Mutating an antibody Fv against ketohydroxyglutarate aldolase

The target was ketohydroxyglutarate aldolase from Actinomycetes, possibly a single domain of it: MTEPVTVTVDDDGLARLPEVVAALEAAGMRVERVLAAIGAVTGTAAPDAIGDLRAVAGVDGVEPASAPFRLPPPDSDVQ

The starting Fv, numbered sequentially along each chain, was: VH: QVKLVQSGAEVKKPGASVKVSCKASGYSFILDWIAWVRQAPGQGLEWIGEILPVIGKTNYAQKFQGRATMTADTSTSTVYMELSSLRSEDTAVYYCARDNNEISGLSVWGQGTTVTVSS VL: DIQMTQSPSSLSASVGDRVTITCQASQDDDGVLNWYQQKPGKAPKLLIYYADNLASGVPSRFSGSGSGTDYTFTISSLQPEDIATYYCQQRSGFSWTFGGGTKVEIK

A model of the two together, with the target as the first chain:
């Protein structure tokens, strides 16, 4: 079954975020949100895909299920 | 700034298809979902679906599953929505809008494209 | 899909009146609920996101509140330029559902 995951990216990954997002999808993540301001990508993945997500170049970490990492509403002016 | 410019008005016969374009200007185009919303004359807003341009992923409202097709051309910063098997009930203004990841809301809207389906 | 029941469908009020519009979702989820304003002949405009946050440049007379299934949008002192139709919208999973709209007129 799939579960919620949060992927954090390193500085190299942030510079190439579109490529990282595409690689995460190819590795089995269903991408929901790309949060460039904090260097995070959220979505769902099967538990057996977690290792593959961690192996994507530019990924700093992958936190599965019930992660305390819940984003507050952004306070930036998006125009 | 992000700005969305849509293609011009269309007049179609029942049974035909229509393809509406939405050209984005701005640097965040490929990482935000682009939503499509329509509004029939005198009616409310109806969500059709959305596309994430970086990977071409789409989500469609159940009502439009099988009739709507969304695509993206990242080289031209343009998304497309095609609606097939048109009926008179599909007469509406069709909007594209940026589904802003940071606020999870439709923050920037295109000007709208009027599609008229007449027999 | 979540059903959104927006009330009332229309209202008339005087300049300076407090106007209240409600939206009720058929299911409680941790949903994002937004409010939009649409003036005649124009595209909708985002006013409120995440139930109670004002979008950039939106006057402070607009506000939102609520959680779970019950949400409220308020104009504290109606102005002539607020003639519009207002829509709530909830995001549920990977789909969005609009309320039926509330047409606000000045009497």
């Amino acid at each position: 079954m799939t579960e919620p995951v949060t992927v954090t990216v390193d500085d190299d990954g942030l510079a190439r975020l579109p490529e990282v997002v595409a690689a995460l999808e190819a590795a089995g993540m269903r991408v929901e949100r790309v949060l460039a301001a904090i260097g995070a990508v959220t979505g769902t993945a099967a538990p057996d895909a977690i290792g593959d997500l961690r192996a994507v170049a530019g990924v700093d970490g992958v936190e599965p299920a019930s992660a305390p990492f819940r984003l507050p509403p952004p306070d930036s002016d998006v125009q | 700034q992000v700005k969305l410019v849509q293609s011009g008005a269309e007049v179609k016969k029942p049974g035909a298809s229509v393809k509406v374009s939405c050209k984005a200007s701005g640097y965040s185009f490929i990482l935000d979902w682009i939503a499509w919303v329509r509004q029939a004359p005198g009616q409310g807003l109806e969500w059709i679906g959305e596309i994430l341009p970086v990977i071409g992923k789409t989500n469609y409202a159940q009502k439009f599953q099988g009739r709507a097709t969304m695509t993206a051309d990242t080289s031209t910063s343009t998304v497309y929505m095609e609606l097939s098997s048109l009926r008179s009930e599909d007469t509406a203004v069709y909007y594209c809008a940026r589904d802003n990841n940071e606020i999870s809301g439709l923050s920037v809207w295109g000007q709208g494209t009027t599609v008229t389906v007449s027999s | 899909d979540i059903q959104m029941t927006q009330s009332p469908s229309s209202l008339s009020a005087s300049v300076g009146d407090r106007v209240t519009i409600t939206c009720q979702a058929s299911q409680d989820d941790d949903g994002v609920l937004n409010w939009y304003q649409q003036k005649p002949g124009k595209a909708p405009k985002l006013l409120i996101y995440y139930a109670d946050n004002l979008a950039s440049g939106v006057p402070s007379r607009f506000s939102g509140s609520g959680s779970g299934t019950d949400y409220t949008f308020t104009i504290s002192s109606l102005q002539p330029e607020d003639i519009a139709t207002y829509y709530c919208q909830q995001r549920s999973g990977f789909s969005w559902t609009f309320g039926g709209g509330t047409k606000v007129e000045i009497k």

All structures and outcomes below were computed rather than measured.

In trial 1, the heavy K57R variant had higher predicted affinity than the starting design. The starting Fv could not be placed reliably on the target, whereas R57, in CDR-H2, formed a salt bridge with E25 on a target helix. Lysine is also positive, so arginine's longer reach and broader charged group may have mattered. The variant became the incumbent, the best design so far.

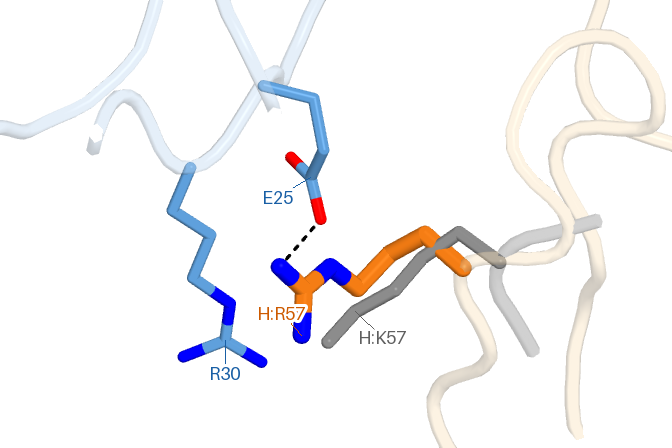
Heavy K57R near target E25 and R30, with the old side chain gray, the new one orange and target residues blue. Here and below, any dashes link polar atoms that lie close in one sampled model; a bond that most other predictions lack is treated as absent in the text.

Given heavy S104P and light R91Y in trial 2, the variant was expected to bind far better, and it replaced the incumbent. In CDR-L3, R91 had made no lasting contact, but Y91 hydrogen-bonded to target E32 and packed against E32 and F69. Heavy P104, like the serine, only grazed target R33. Elsewhere, the heavy N100 backbone gained a hydrogen bond to R33, and light F94 reached target T44. Tyrosine's ring and hydroxyl offered a plausible explanation, although neither mutation was tested alone.

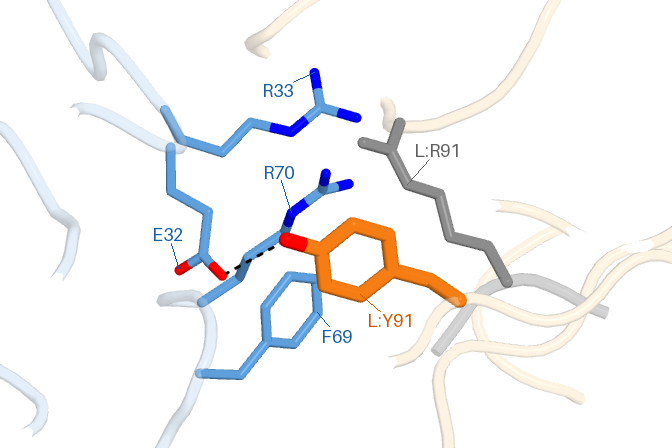
Light R91Y near target E32, R33, F69 and R70.

When heavy R57H and light Y91L were introduced in trial 3, the modelled complex was much weaker. H57 traded the E25 salt bridge for packing and a hydrogen bond with target R30, while L91, with neither ring nor hydroxyl, lost E32 and F69. The pose shifted, separating heavy N101 from target R33 and light F94 from T44. Either mutation could have been responsible, and neither was kept.

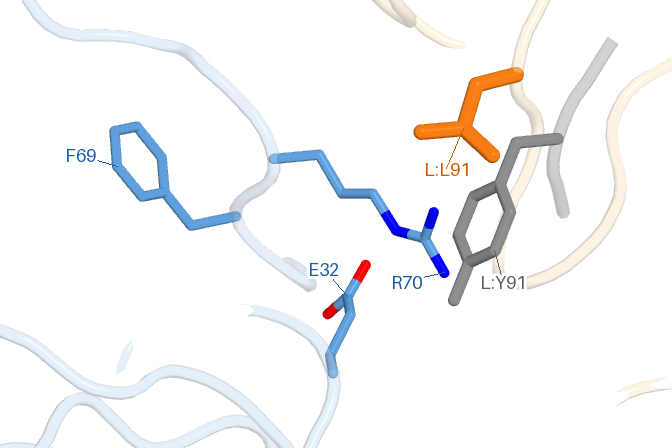
Light Y91L near target E32, F69 and R70.

Trial 4 combined heavy W33R, heavy I55K and light F94W, a set predicted to reduce affinity sharply. In the incumbent, W33 had packed against target E32 and hydrogen-bonded to its backbone, I55 had covered V21, A22 and E25, and F94 had rested on R30, E32 and T44. The variant had no reliable pose and was discarded. Charging two hydrophobic positions and enlarging a third may have disrupted the fit.

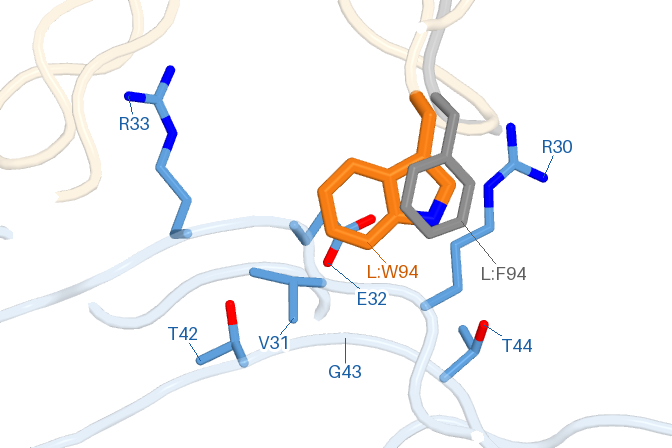
Light F94W, overlaid on the earlier pose, near target R30 to R33 and T42 to T44.

Predicted binding after heavy I55H, in trial 5, was greatly reduced, and isoleucine stayed. H55 still met target A22 and E25 but lost V21. As the pose moved, heavy L31 left target V34, heavy E102 lost its hydrogen bond to the A36 backbone, and light Y91 left F69. This single mutation suggested that a polar ring fitted poorly against the helix, with consequences across the interface.

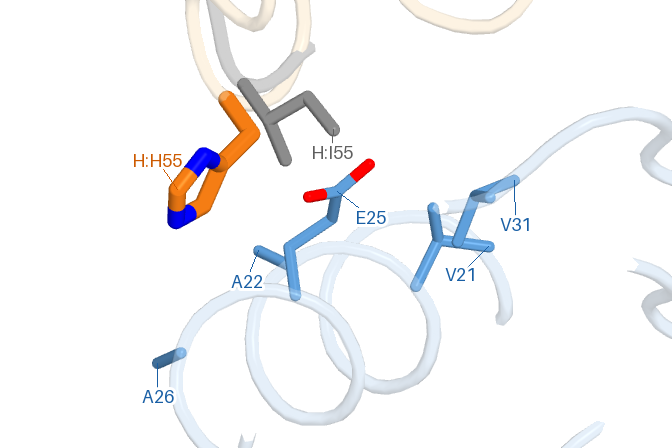
Heavy I55H near target V21, A22, E25, A26 and V31.

The trial 6 variant, carrying heavy I55T, heavy N101S and light S95T, had higher predicted affinity and became the incumbent. T55, branched like isoleucine but smaller, gave up target A22 while retaining V21 and E25. In CDR-H3, S101 still packed against target V34 but lacked asparagine's contact with R33 and its hydrogen bonds to R33 and the V34 backbone. Heavy P104 now leaned on R33, and light position 95 remained out of steady contact. Smaller side chains may have seated the loops better, but the contacts did not clearly explain the gain.

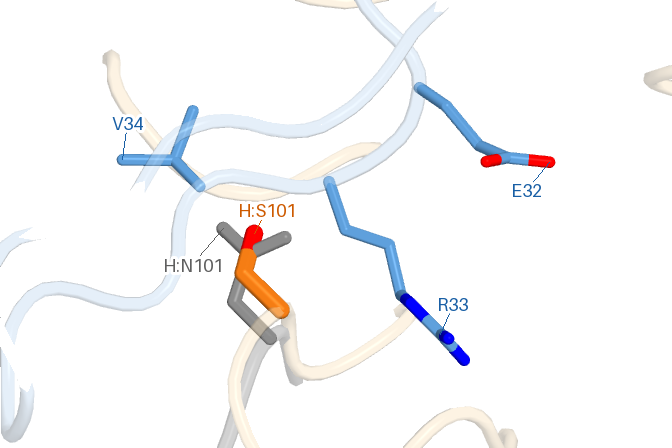
Heavy N101S near target E32, R33 and V34.

Given heavy S107D in trial 7, the variant was expected to roughly equal the incumbent, which was retained. Neither residue engaged the target from this CDR-H3 position, so the new charge apparently had no partner.

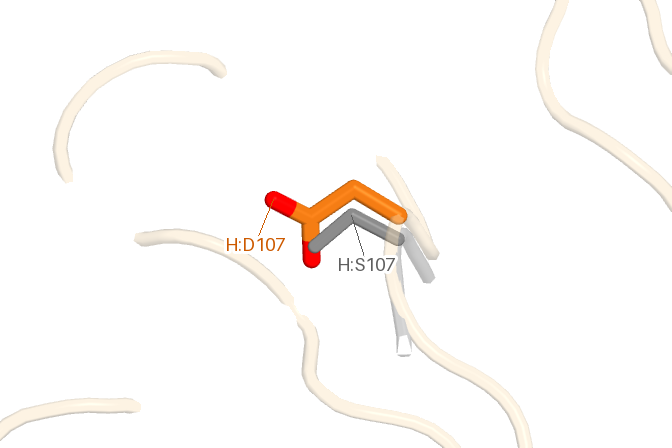
Heavy S107D, with no target residue close enough to draw.

When trial 8 introduced heavy W33M, light Y50I and light S56Y, the modelled complex was far weaker and had no dependable pose. Methionine could not reproduce W33's hydrogen bond to the target E32 backbone, and isoleucine replaced the CDR-L2 ring that had lain against target L71. Light S56 had made no regular contact. Removing the aromatic rings was a plausible cause, and the set was dropped.

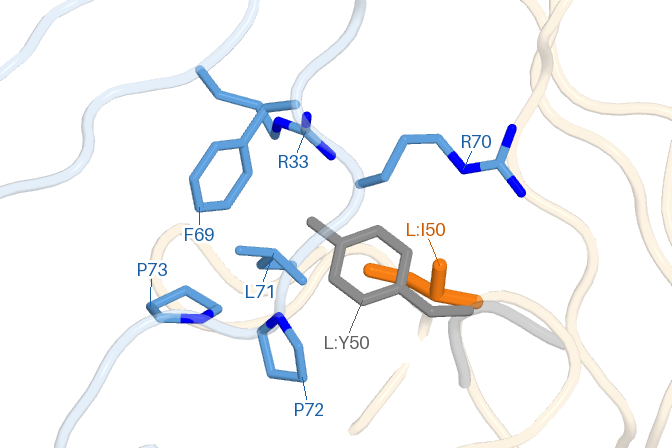
Light Y50I, overlaid on the earlier pose, near target R33 and F69 to P73.

In trial 9, heavy T55R, heavy N59Y and light A55I were together predicted to be strongly affinity-reducing. Heavy T55 had fitted against target V21 and E25, and N59 had hydrogen-bonded to R30, while light A55 had no lasting contact. The variant could not be placed with confidence and was rejected. Arginine may have been too long for the helix site, as lysine may have been earlier, but neither was tested alone.

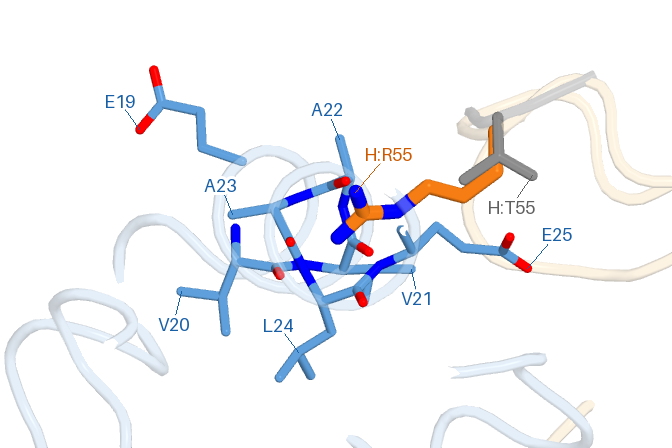
Heavy T55R, overlaid on the earlier pose, near target E19 to E25.

Computed binding after heavy V54T, in trial 10, was reduced, so valine remained. V54 had packed against target P18 and V21, whereas T54 reached only P18, although neighboring T55 picked up A22. Threonine is nearly valine's shape, with a hydroxyl replacing a methyl group, so the loss suggested that this spot on the helix preferred a nonpolar partner.

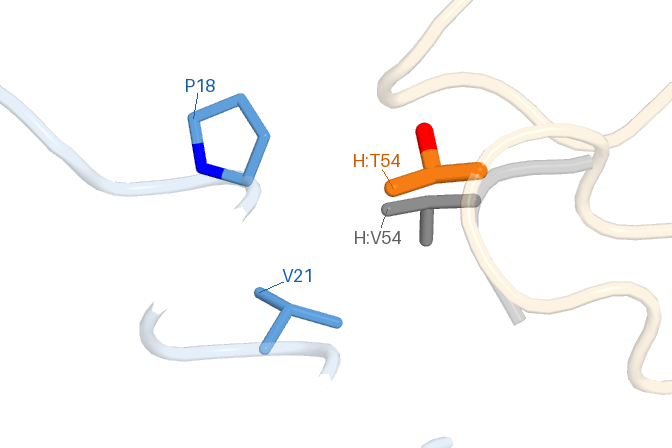
Heavy V54T near target P18 and V21.

In trial 11, the variant with heavy I30L and heavy W33F, both in CDR-H1, had predicted affinity similar to the incumbent's and was not adopted. L30 met target P18 as isoleucine had. F33 lost the hydrogen bond to the target E32 backbone and only brushed V31 and E32, while heavy T55 gained A22. That bond thus appeared dispensable, at least in this pairing with an aromatic ring retained.

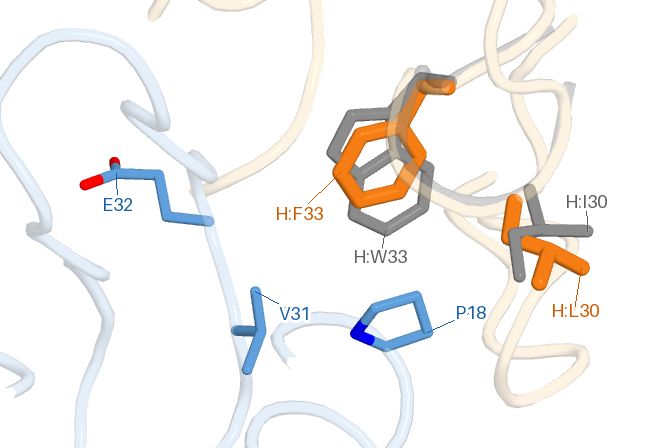
Heavy W33F and I30L near target P18, V31 and E32.

Given heavy S101P, light G31R and light Y91W in trial 12, the variant was expected to bind far less well than the incumbent, which stayed. P101 packed against target R33 and L35 instead of V34, and heavy E102 lost both L35 and the A36 backbone. W91 scarcely reached target E32 and lacked tyrosine's hydrogen bond. Light F94 left T44, although heavy W33 gained packing against E32. Light position 31 had no steady contact before or after. Proline may have distorted CDR-H3, and tryptophan may have fitted poorly, but their effects were inseparable.

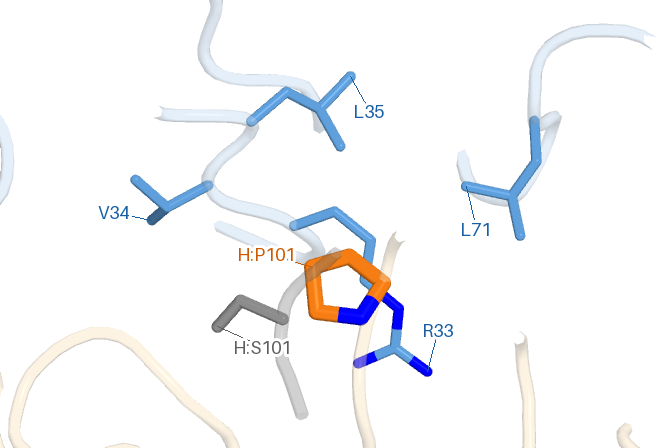
Heavy S101P near target R33, V34, L35 and L71.

When heavy S107D and light G93D were introduced in trial 13, the modelled complex was about as tight as before, and the incumbent stood. Neither position held onto the target with either residue, which probably explained why the added negative charges mattered little.

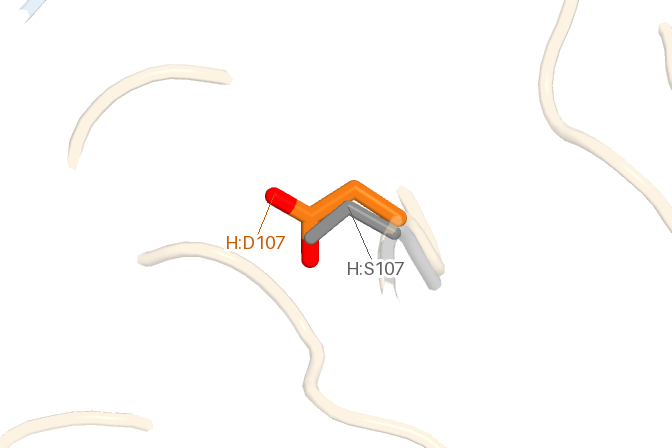
Heavy S107D, with no target residue within drawing range.

Trial 14 brought together heavy L52R, light N53G and light Y91N, which were predicted to lower affinity greatly. No convincing pose emerged, and the set was discarded. In CDR-H2, L52 had made a hydrophobic contact with target V31, a poor partner for a charge, and asparagine was probably too short to replace Y91 at E32. Light N53 had not been in steady contact.

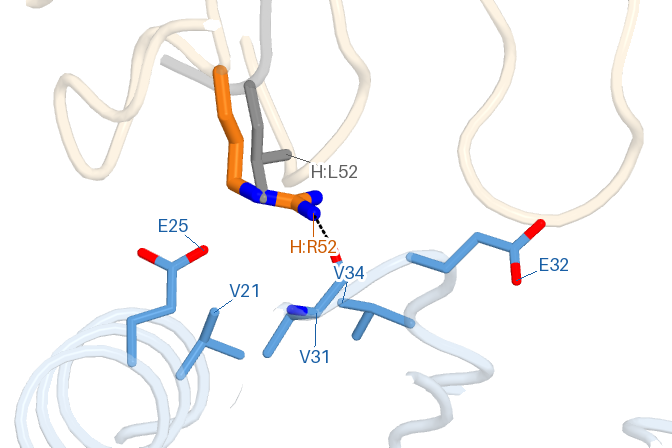
Heavy L52R near target V21, E25, V31, E32 and V34.

Predicted binding after heavy L52D and light G31P, in trial 15, was much reduced, with no reliable pose, and neither mutation was kept. With both charges now tried in place of L52, target V31 seemed to need a nonpolar neighbor. However, light G31, though not in steady contact, might have supplied CDR-L1 with flexibility that proline removed.

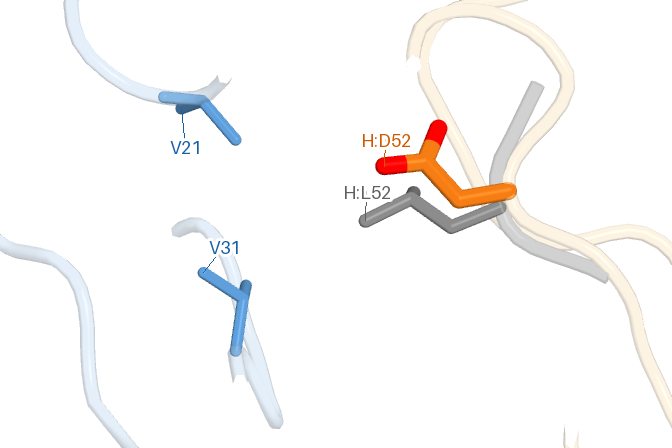
Heavy L52D, overlaid on the earlier pose, near target V21 and V31.

The best design was the trial 6 variant, which had a confidently modelled interface and was predicted to bind far better than the start. It carried heavy I55T, K57R, N101S and S104P, with light R91Y and S95T: VH: QVKLVQSGAEVKKPGASVKVSCKASGYSFILDWIAWVRQAPGQGLEWIGEILPVTGRTNYAQKFQGRATMTADTSTSTVYMELSSLRSEDTAVYYCARDNSEIPGLSVWGQGTTVTVSS VL: DIQMTQSPSSLSASVGDRVTITCQASQDDDGVLNWYQQKPGKAPKLLIYYADNLASGVPSRFSGSGSGTDYTFTISSLQPEDIATYYCQQYSGFTWTFGGGTKVEIK

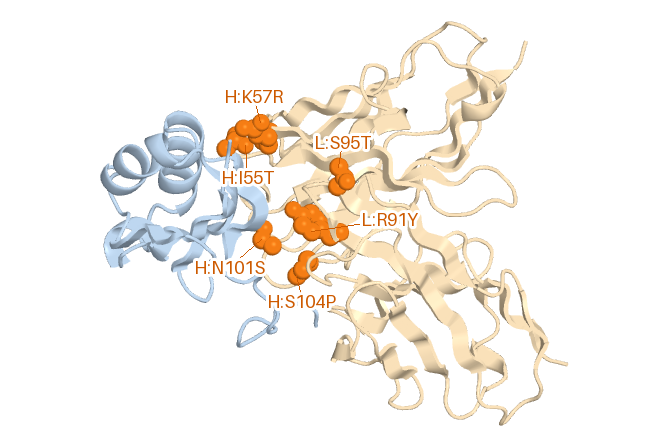
The final complex, with the target pale blue, the binder pale orange and side chains that differ from the start as orange spheres.

Against the target helix, the predictions favored nonpolar side chains at heavy 30, 31 and 54 around P18, a compact branched residue at heavy 55 against V21, and arginine at heavy 57 pairing with E25, despite the like charge of target R30 nearby.

Along the target strand, they favored leucine at heavy 52 against V31, an aromatic ring at heavy 33, tyrosine at light 91 bonding to E32, and phenylalanine at light 94 against R30, E32 and T44. Heavy N59 bonded to R30, while heavy S101, E102 and P104 covered target R33 to A36. Light D30 and Y50 met the target loop at P68 and L71.

The predictions argued most directly against histidine at heavy 55 and threonine at heavy 54. From combined mutations, they also cautioned against charges at heavy 33, 52 and 55, proline at heavy 101, and replacing light Y50, Y91 or F94. Aspartate at heavy 107 or light 93, outside the steady contacts, offered no predicted benefit.